Fitting a minibinder to a DUF1905 domain

This site on a bacterial DUF1905 domain-containing protein poses a mixed chemical problem. Aromatic side chains lie among arginines, lysines, hydroxyl groups and loop backbone, so a binder must cover greasy surface without stranding polar groups that give up their water.

The target sequence: MWFFVDIAGEAADQIADYAFMRRLEFGRARGFGSVKVMARVGESRWSTSVFPNGDGQWMLPVKAAIRRAEAIADGDLVRGELALI

The starting design, a helical minibinder of 92 residues: NELAEKAVAEAIEKVKEQASKLLEKLKARGFNMFDDLVEKKVERFEKFLRKYLRENGEEPEDVGEDAKELVEVFMDELEERIEKEVAKIENQ

In silico complex, binder last:
Amino acid sequence: MWFFVDIAGEAADQIADYAFMRRLEFGRARGFGSVKVMARVGESRWSTSVFPNGDGQWMLPVKAAIRRAEAIADGDLVRGELALI
Amino acid sequence: NELAEKAVAEAIEKVKEQASKLLEKLKARGFNMFDDLVEKKVERFEKFLRKYLRENGEEPEDVGEDAKELVEVFMDELEERIEKEVAKIENQ
């Protein structure tokens, strides 16, 4: 929606697999089905959650200060890393 | 789930409170024209969050934490949008 970076493809599949395994281990999904992550884009690192998008994709919220620091515009393809917590 | 709905309602109340404080700060700076913009954005966020709860919510405690994170992102966006409008006014 607002300032989410969409996560698709192999990264989304890995997040979904992790969330599924956590659900099996604990018997239910967490919150909205979110997964806690450490995100890294360029020089920026921060802790947040990724949220399911309802079609096998995920959403990463990125605050304005980070978007300015890493020059992320709406609709951009963003390269980065997520460490699943 | 009643507990998850309560957690979302509390998050929505927090965003409304924060939005009201933002409007107070803007009025103190001489900007009185943002009530409608803020009200519309808050209404759209409330609809988004309630729809998202219906589609995804299962754990009341984690729903509250997730909702809080989404409130923080929404407020960051709202403030960014308003400061862009303020900059336009100040540069006239």
């Amino acid at each position: 929606m607002w300032f989410f970076v969409d996560i698709a493809g192999e990264a989304a599949d890995q997040i979904a697999d992790y969330a599924f395994m956590r659900r099996l281990e604990f018997g239910r999904a967490r919150g909205f089905g979110s997964v806690k992550v450490m995100a890294r884009v360029g020089e920026s690192r921060w802790s947040t959650s990724v949220f399911p998008n309802g079609d096998g994709q995920w959403m990463l919220p990125v605050k304005a200060a980070i978007r300015r620091a890493e020059a992320i515009a709406d609709g951009d393809l963003v390269r980065g890393e997520l460490a699943l917590i | 789930n009643e507990l998850a709905e309560k957690a979302v309602a509390e998050a929505i109340e927090k965003v409304k409170e924060q939005a009201s404080k933002l409007l107070e700060k803007l009025k103190a700076r001489g900007f009185n024209m943002f009530d409608d913009l803020v009200e519309k954005k808050v209404e759209r966020f409330e609809k988004f969050l309630r729809k998202y709860l219906r589609e995804n919510g299962e754990e009341p405690e984690d729903v509250g934490e997730d909702a809080k994170e989404l409130v923080e992102v929404f407020m960051d966006e709202l403030e960014e949008r308003i400061e862009k409008e303020v900059a336009k006014i100040e540069n006239q």

Nothing here is assayed; the structures and all effects on binding are computed predictions. Each design is compared with the working design, the best so far.

Q: Binder V73, in helix 3, packs against target P61. Is V73T favourable for binding?

A: It is predicted to be neutral and is not kept. Threonine has much the same shape as valine and still meets the proline, so its hydroxyl seems tolerated without adding anything.

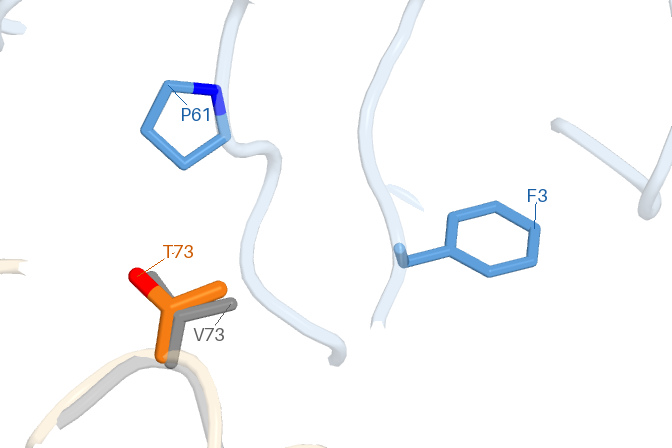
V73T beside target F3 and P61, with the old side chain gray, the new one orange and target residues blue. The close-ups each come from a single predicted structure, whose polar contacts are dashed; the discussion ignores those that don't recur across predictions.

Q: Binder N56, in the loop between helices 2 and 3, rests on target F32. Would N56H give a better binder?

A: No, the model expects an equivalent one, so asparagine stays. Histidine touches target P52 as well as F32, with no evident benefit.

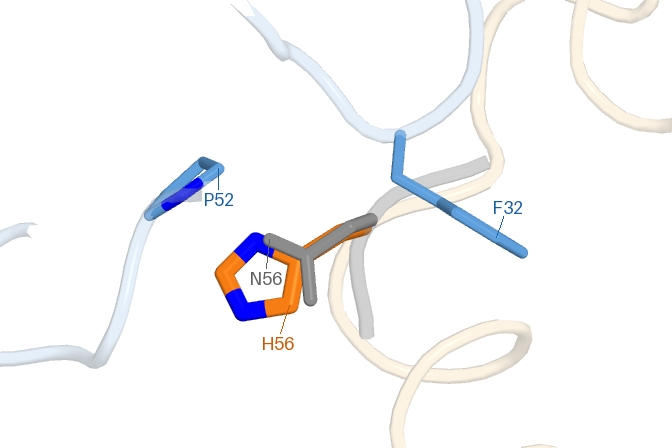
N56H with target F32 and P52.

Q: Binder E65, in helix 3, forms a salt bridge with target K36. What would E65D do to binding strength?

A: Probably nothing, by prediction, and it is set aside. The shorter aspartate finds no lasting partner, which suggests that this bridge is worth little.

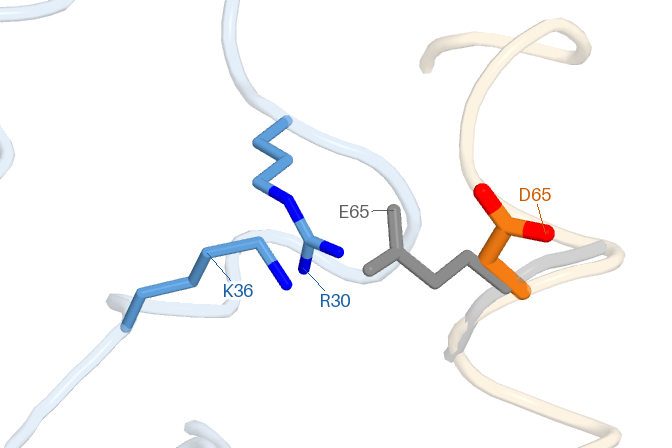
E65D with target R30 and K36.

Q: Binder loop residue E59 lies against target R28 and A29, while D76 in helix 3 touches target K63 and hydrogen-bonds to the backbone of A64. Does E59Y+D76R lose affinity?

A: Yes, predicted affinity falls, and the pair is dropped. The model cannot place this binder reliably. Removing two acids and adding a base may suit this positively charged site poorly, but neither substitution can be blamed individually.

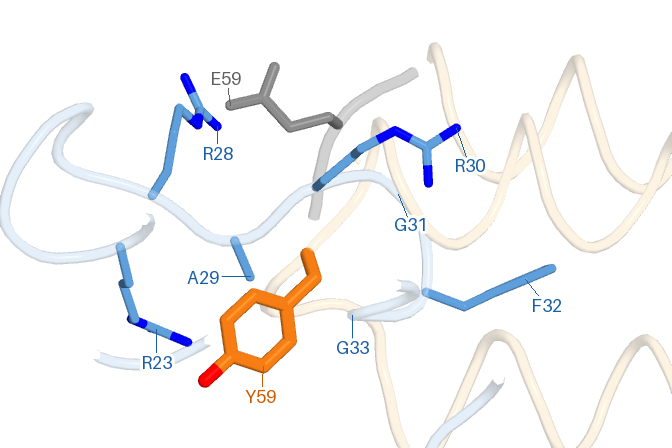
E59Y, laid onto the earlier design's pose, near target R23, R28, A29 and R30.

Q: Binder Y52, in helix 2, contacts target F32, F51, P52 and M59 and hydrogen-bonds to the backbone of P52. How does Y52W compare with the working design?

A: It is modelled to bind about as well, and tyrosine stays. Tryptophan keeps the hydrogen bond and reaches target F4, while binder D76 loses its contacts. A larger ring apparently brings no net gain.

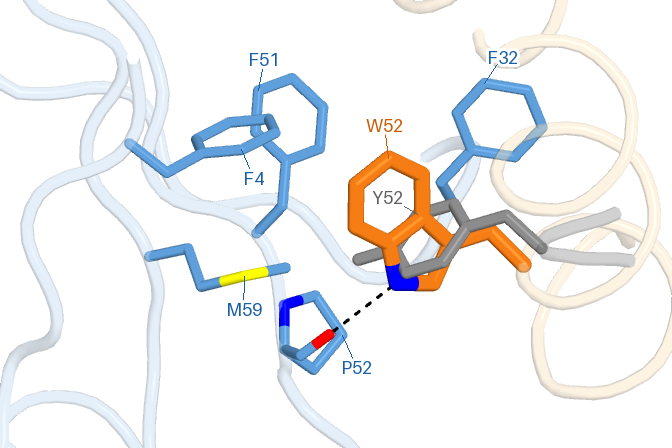
Y52W among target F4, F32, F51, P52 and M59.

Q: Binder V8, in helix 1, grazes target F32, and E77 in helix 3 lies on target W2 and F3 while pairing with R67. Is V8D+E77L favourable?

A: No, it is predicted to be unfavourable and is discarded. No dependable pose emerges. Aspartate may disturb a greasy spot in the binder, or leucine may replace glutamate poorly; this design cannot separate the two.

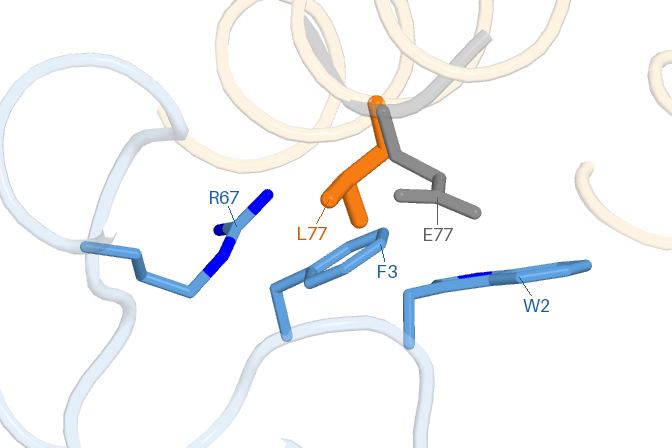
E77L, laid onto the earlier design's pose, with target W2, F3 and R67.

Q: Binder D66, in helix 3, pairs with target R30, hydrogen-bonds to S34 and the backbone of F32, and packs against F32 and F51. Its neighbour A67 only brushes target F32. Would D66L+A67N improve the binder?

A: No, a worse binder is predicted, and neither substitution stays. Its placement is uncertain. Leucine cannot supply aspartate's polar bonds, a plausible cause, though asparagine may contribute.

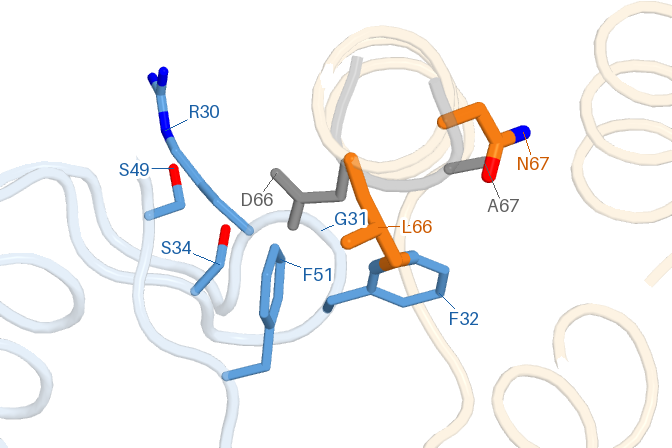
D66L+A67N near target R30, F32, S34 and F51.

Q: Binder E69, a turn beyond D66 and its polar network, hydrogen-bonds to target S49 and touches F51. What would D66Y+E69W do to binding?

A: Probably weaken it, the model says, so both acids remain. There is no trustworthy pose to inspect. Two bulky rings may crowd a surface that offers hydrogen bonds to smaller groups.

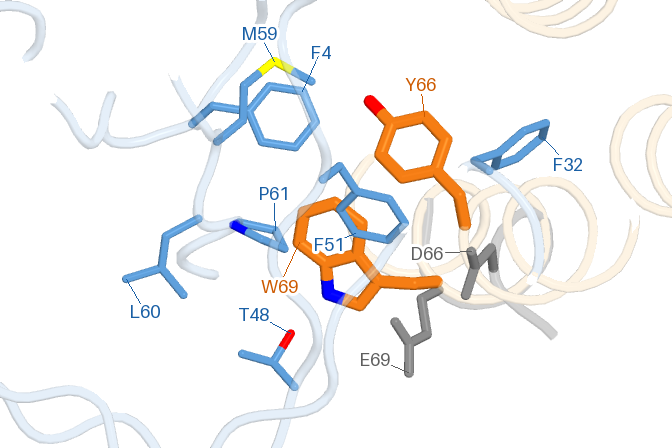
D66Y+E69W, laid onto the earlier design's pose, near target F32, T48, F51 and P61.

Q: Binder Y52 spreads its ring over target F32, F51, P52 and M59. Does Y52K lose affinity?

A: No, it gains a great deal of predicted affinity and becomes the working design. Lysine keeps the hydrogen bond to the backbone of target P52 but packs only against F32. Elsewhere, binder A67 settles on target F32 and binder V73 reaches target K63. A slender chain may let the helices seat better, but Y52W shows those same gains without benefit, so the contacts do not explain the result.

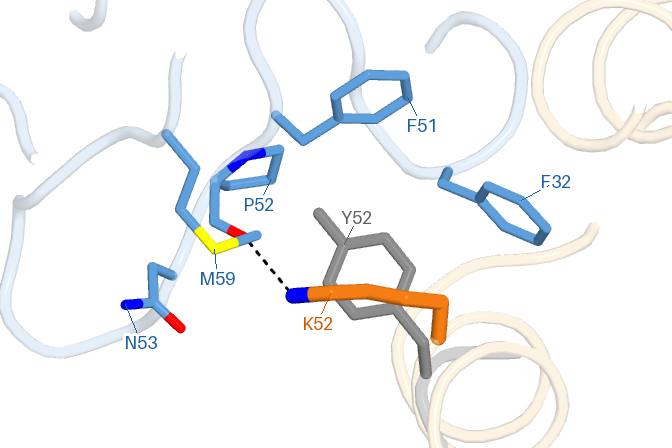
Y52K with target F32, F51, P52, N53 and M59.

Q: In helix 3, binder D62 now pairs with target R28 and touches R30, while V73 contacts target F3, P61 and K63. How does D62E+V73Y compare?

A: It is predicted to bind much more tightly, and both substitutions are carried forward. The longer glutamate retains its contacts and adds a hydrogen bond to the backbone of target G31. Tyrosine extends the packing to target V62 and hydrogen-bonds to T48, a natural role for a ring with a polar tip. Either or both could account for the gain.

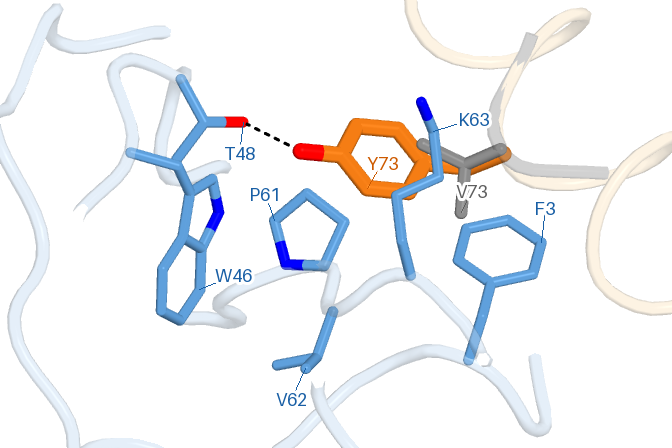
V73Y with target F3, W46, T48, P61, V62 and K63.

Q: Binder K52 hydrogen-bonds to the backbone of target P52, and binder D66 engages target R30, F32, S34 and F51. Is K52R+D66N favourable?

A: No, it is strongly unfavourable in the prediction and is dropped. Arginine loses the bond to target P52. Asparagine keeps target S34 but gives up the R30 salt bridge, and its backbone partner shifts from F32 to G31. Both substitutions look conservative, yet each removes a specific interaction, and their shares of the loss are unknown.

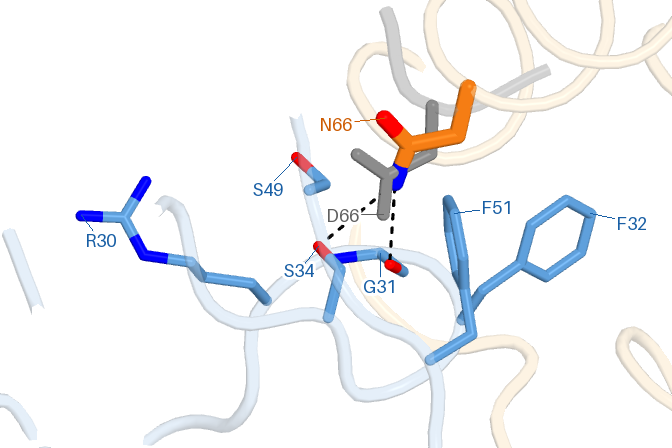
D66N with target R30, G31, F32, S34 and F51.

Q: Binder E77 lies across target W2 and F3 and forms a salt bridge with R67. Would E77F give a better binder?

A: Yes, a better one is predicted, and it becomes the working design. Phenylalanine gives up the bridge but keeps both aromatic neighbours, and binder F45 and F48 now meet target W2. Clustering these rings seems worth more than the charge pair.

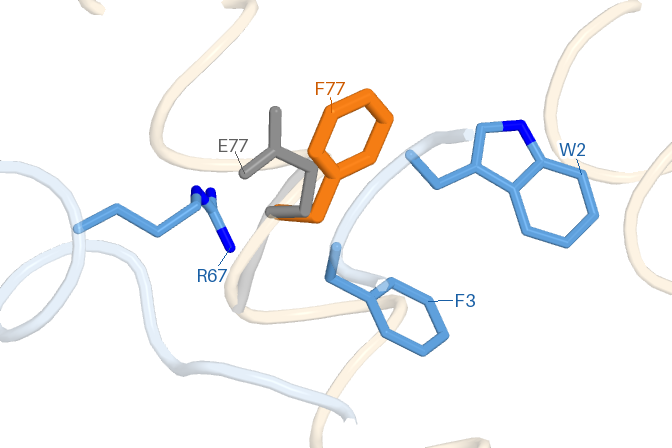
E77F with target W2, F3 and R67.

Q: Binder F77 covers target W2 and F3. What would F77V do to binding strength?

A: It is expected to weaken it greatly, so phenylalanine stays. Valine touches only target W2, and binder D66 and Y73 lose their bonds to target R30 and T48. Greasiness alone seems insufficient: both glutamate and phenylalanine are long enough to reach target F3.

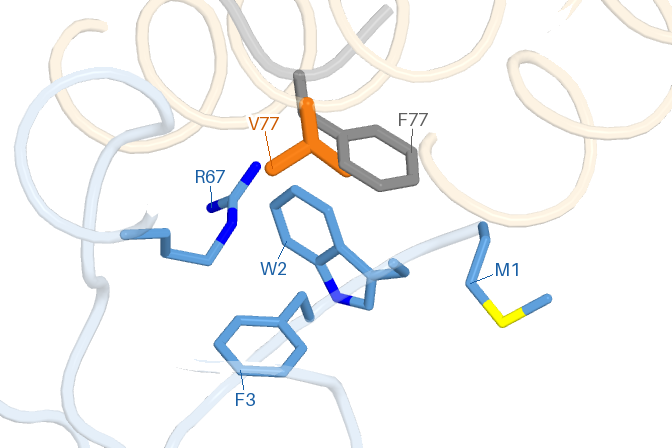
F77V with target M1, W2, F3 and R67.

Q: Binder E65 now forms a salt bridge with target R30. Does E65Q lose affinity?

A: No, predicted affinity is preserved, and the working design stays as it is. Glutamine hydrogen-bonds to the same arginine. Together with E65D, this suggests a forgiving position.

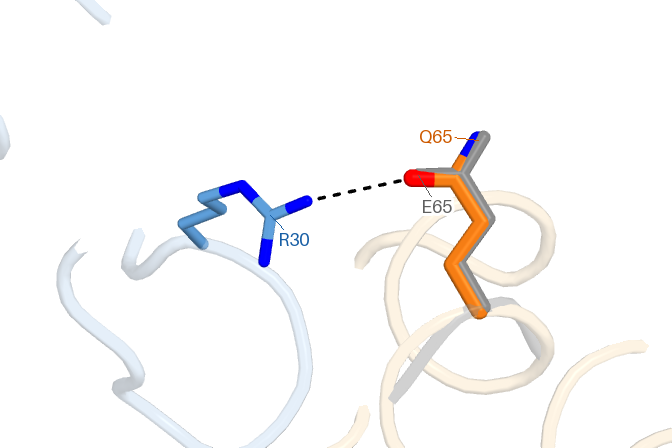
E65Q with target R30.

Q: Binder E69 hydrogen-bonds to target T48 and S49, and binder D76 touches target K63 and bonds to the backbone of A64. How does E69L+D76Y compare?

A: It is modelled to bind far more weakly and is discarded. Leucine rests on target S49 and F51, and tyrosine on K63, but the hydrogen bonds vanish at both positions. Packing probably cannot repay the loss, though neither substitution is tested alone.

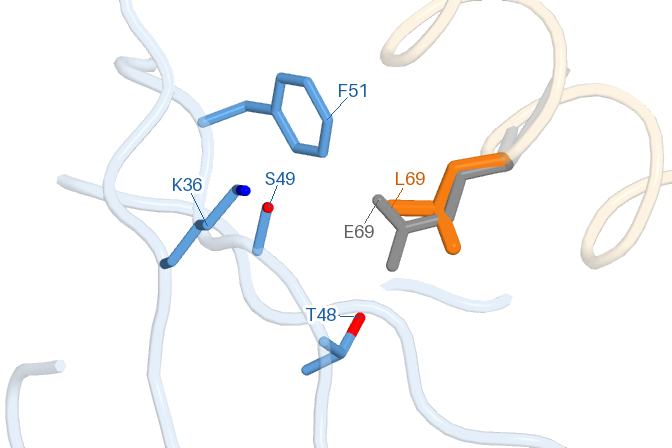
E69L with target K36, T48, S49 and F51.

Q: Binder E69 and Y73 both hydrogen-bond to target T48, and Y73 also packs against target F3, P61, V62 and K63. Is E69R+Y73W favourable?

A: No, it is predicted to be very unfavourable and is not kept. The binder's position becomes uncertain. Reversing a charge and swapping tyrosine for a broader ring without a hydroxyl could each disrupt the bonding around target T48.

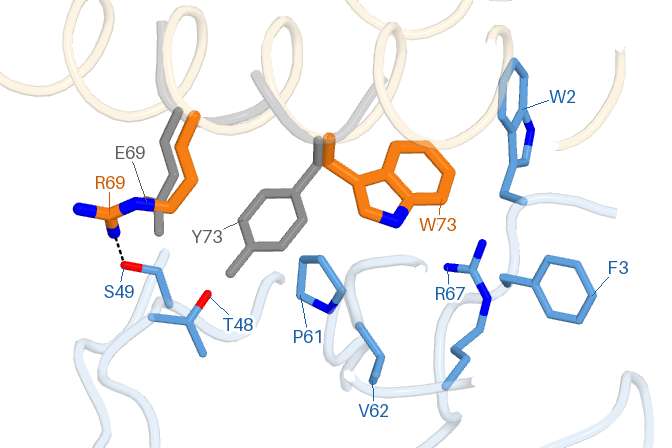
E69R+Y73W near target F3, T48, S49, P61 and V62.

Q: Binder D66 links target R30, S34 and the backbone of F32. Would D66G give a better binder?

A: No, the model expects a worse one, so aspartate stays. Glycine makes only glancing contact with target G31, F32 and F51, and binder E65 also loses target R30. This single substitution supports a role for aspartate's polar network, although glycine may also loosen the helix.

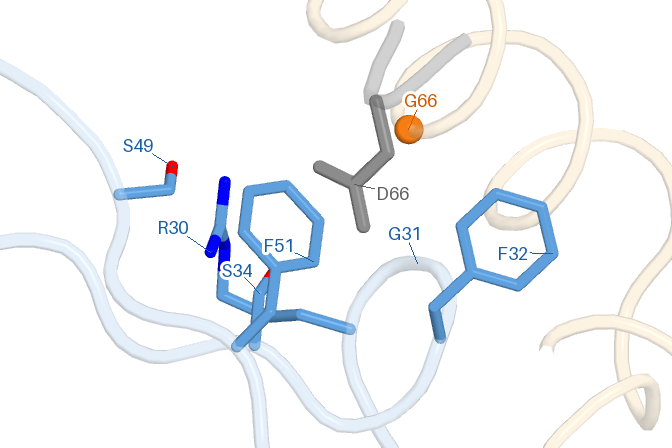
D66G with target R30, G31, F32, S34 and F51.

Q: Binder L53, in helix 2, scarcely reaches target F32. What would L53W do to binding?

A: Probably weaken it, by prediction, and leucine is retained. Tryptophan makes no more contact with target F32 than leucine does, and the interface offers no clear explanation for the loss.

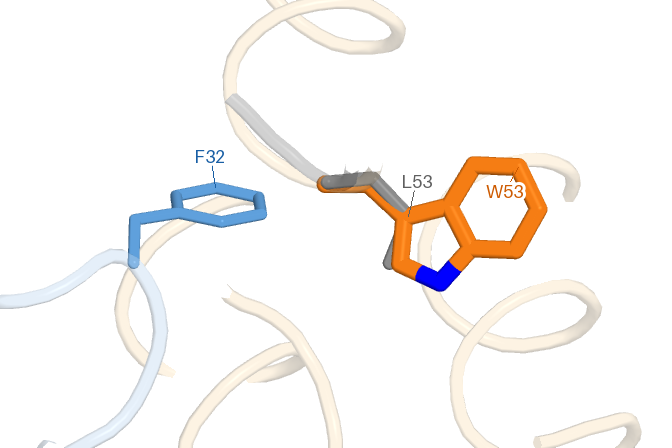
L53W with target F32.

The best design overall carries Y52K+D62E+V73Y+E77F. It is predicted to bind far better than the starting design, with a confidently modelled interface.

Its sequence: NELAEKAVAEAIEKVKEQASKLLEKLKARGFNMFDDLVEKKVERFEKFLRKKLRENGEEPEEVGEDAKELVEYFMDFLEERIEKEVAKIENQ

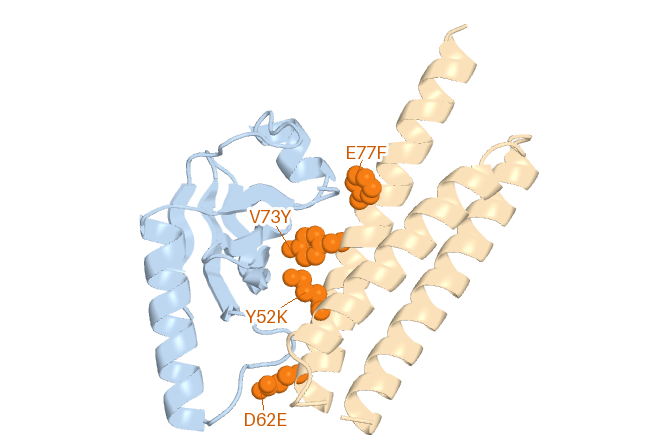
The whole final complex, with the target pale blue, the binder pale orange and side chains that differ from the start as orange spheres.

The predictions favour a binder that covers the target's aromatic residues and satisfies the polar groups between them. Binder F45, F48, L70, F74 and F77 cover the patch from target M1 to F4, with phenylalanine preferred over glutamate or valine at position 77. Binder V8, L49, V63, A67 and L70 surround target F32. Beside them, position 52 does best with lysine, which bonds to the target backbone, and worse with either aromatic tried.

Along binder helix 3, the predictions favour aspartate at 66 for target R30, S34 and the F32 backbone. They favour E62 and Y73 as a pair, reaching the backbone of target G31 and the surface around T48 and P61. Binder E69 and D76 are worth keeping for their hydrogen bonds, though that evidence comes only from paired substitutions. Positions 56 and 65 tolerate the replacements tried.

The computed results argue against a short side chain at binder position 77, tryptophan at 53, and trading the acids at 66, 69 and 76 for greasy or positive groups. Against this target, added bulk appears useful only where it has a matching surface to cover.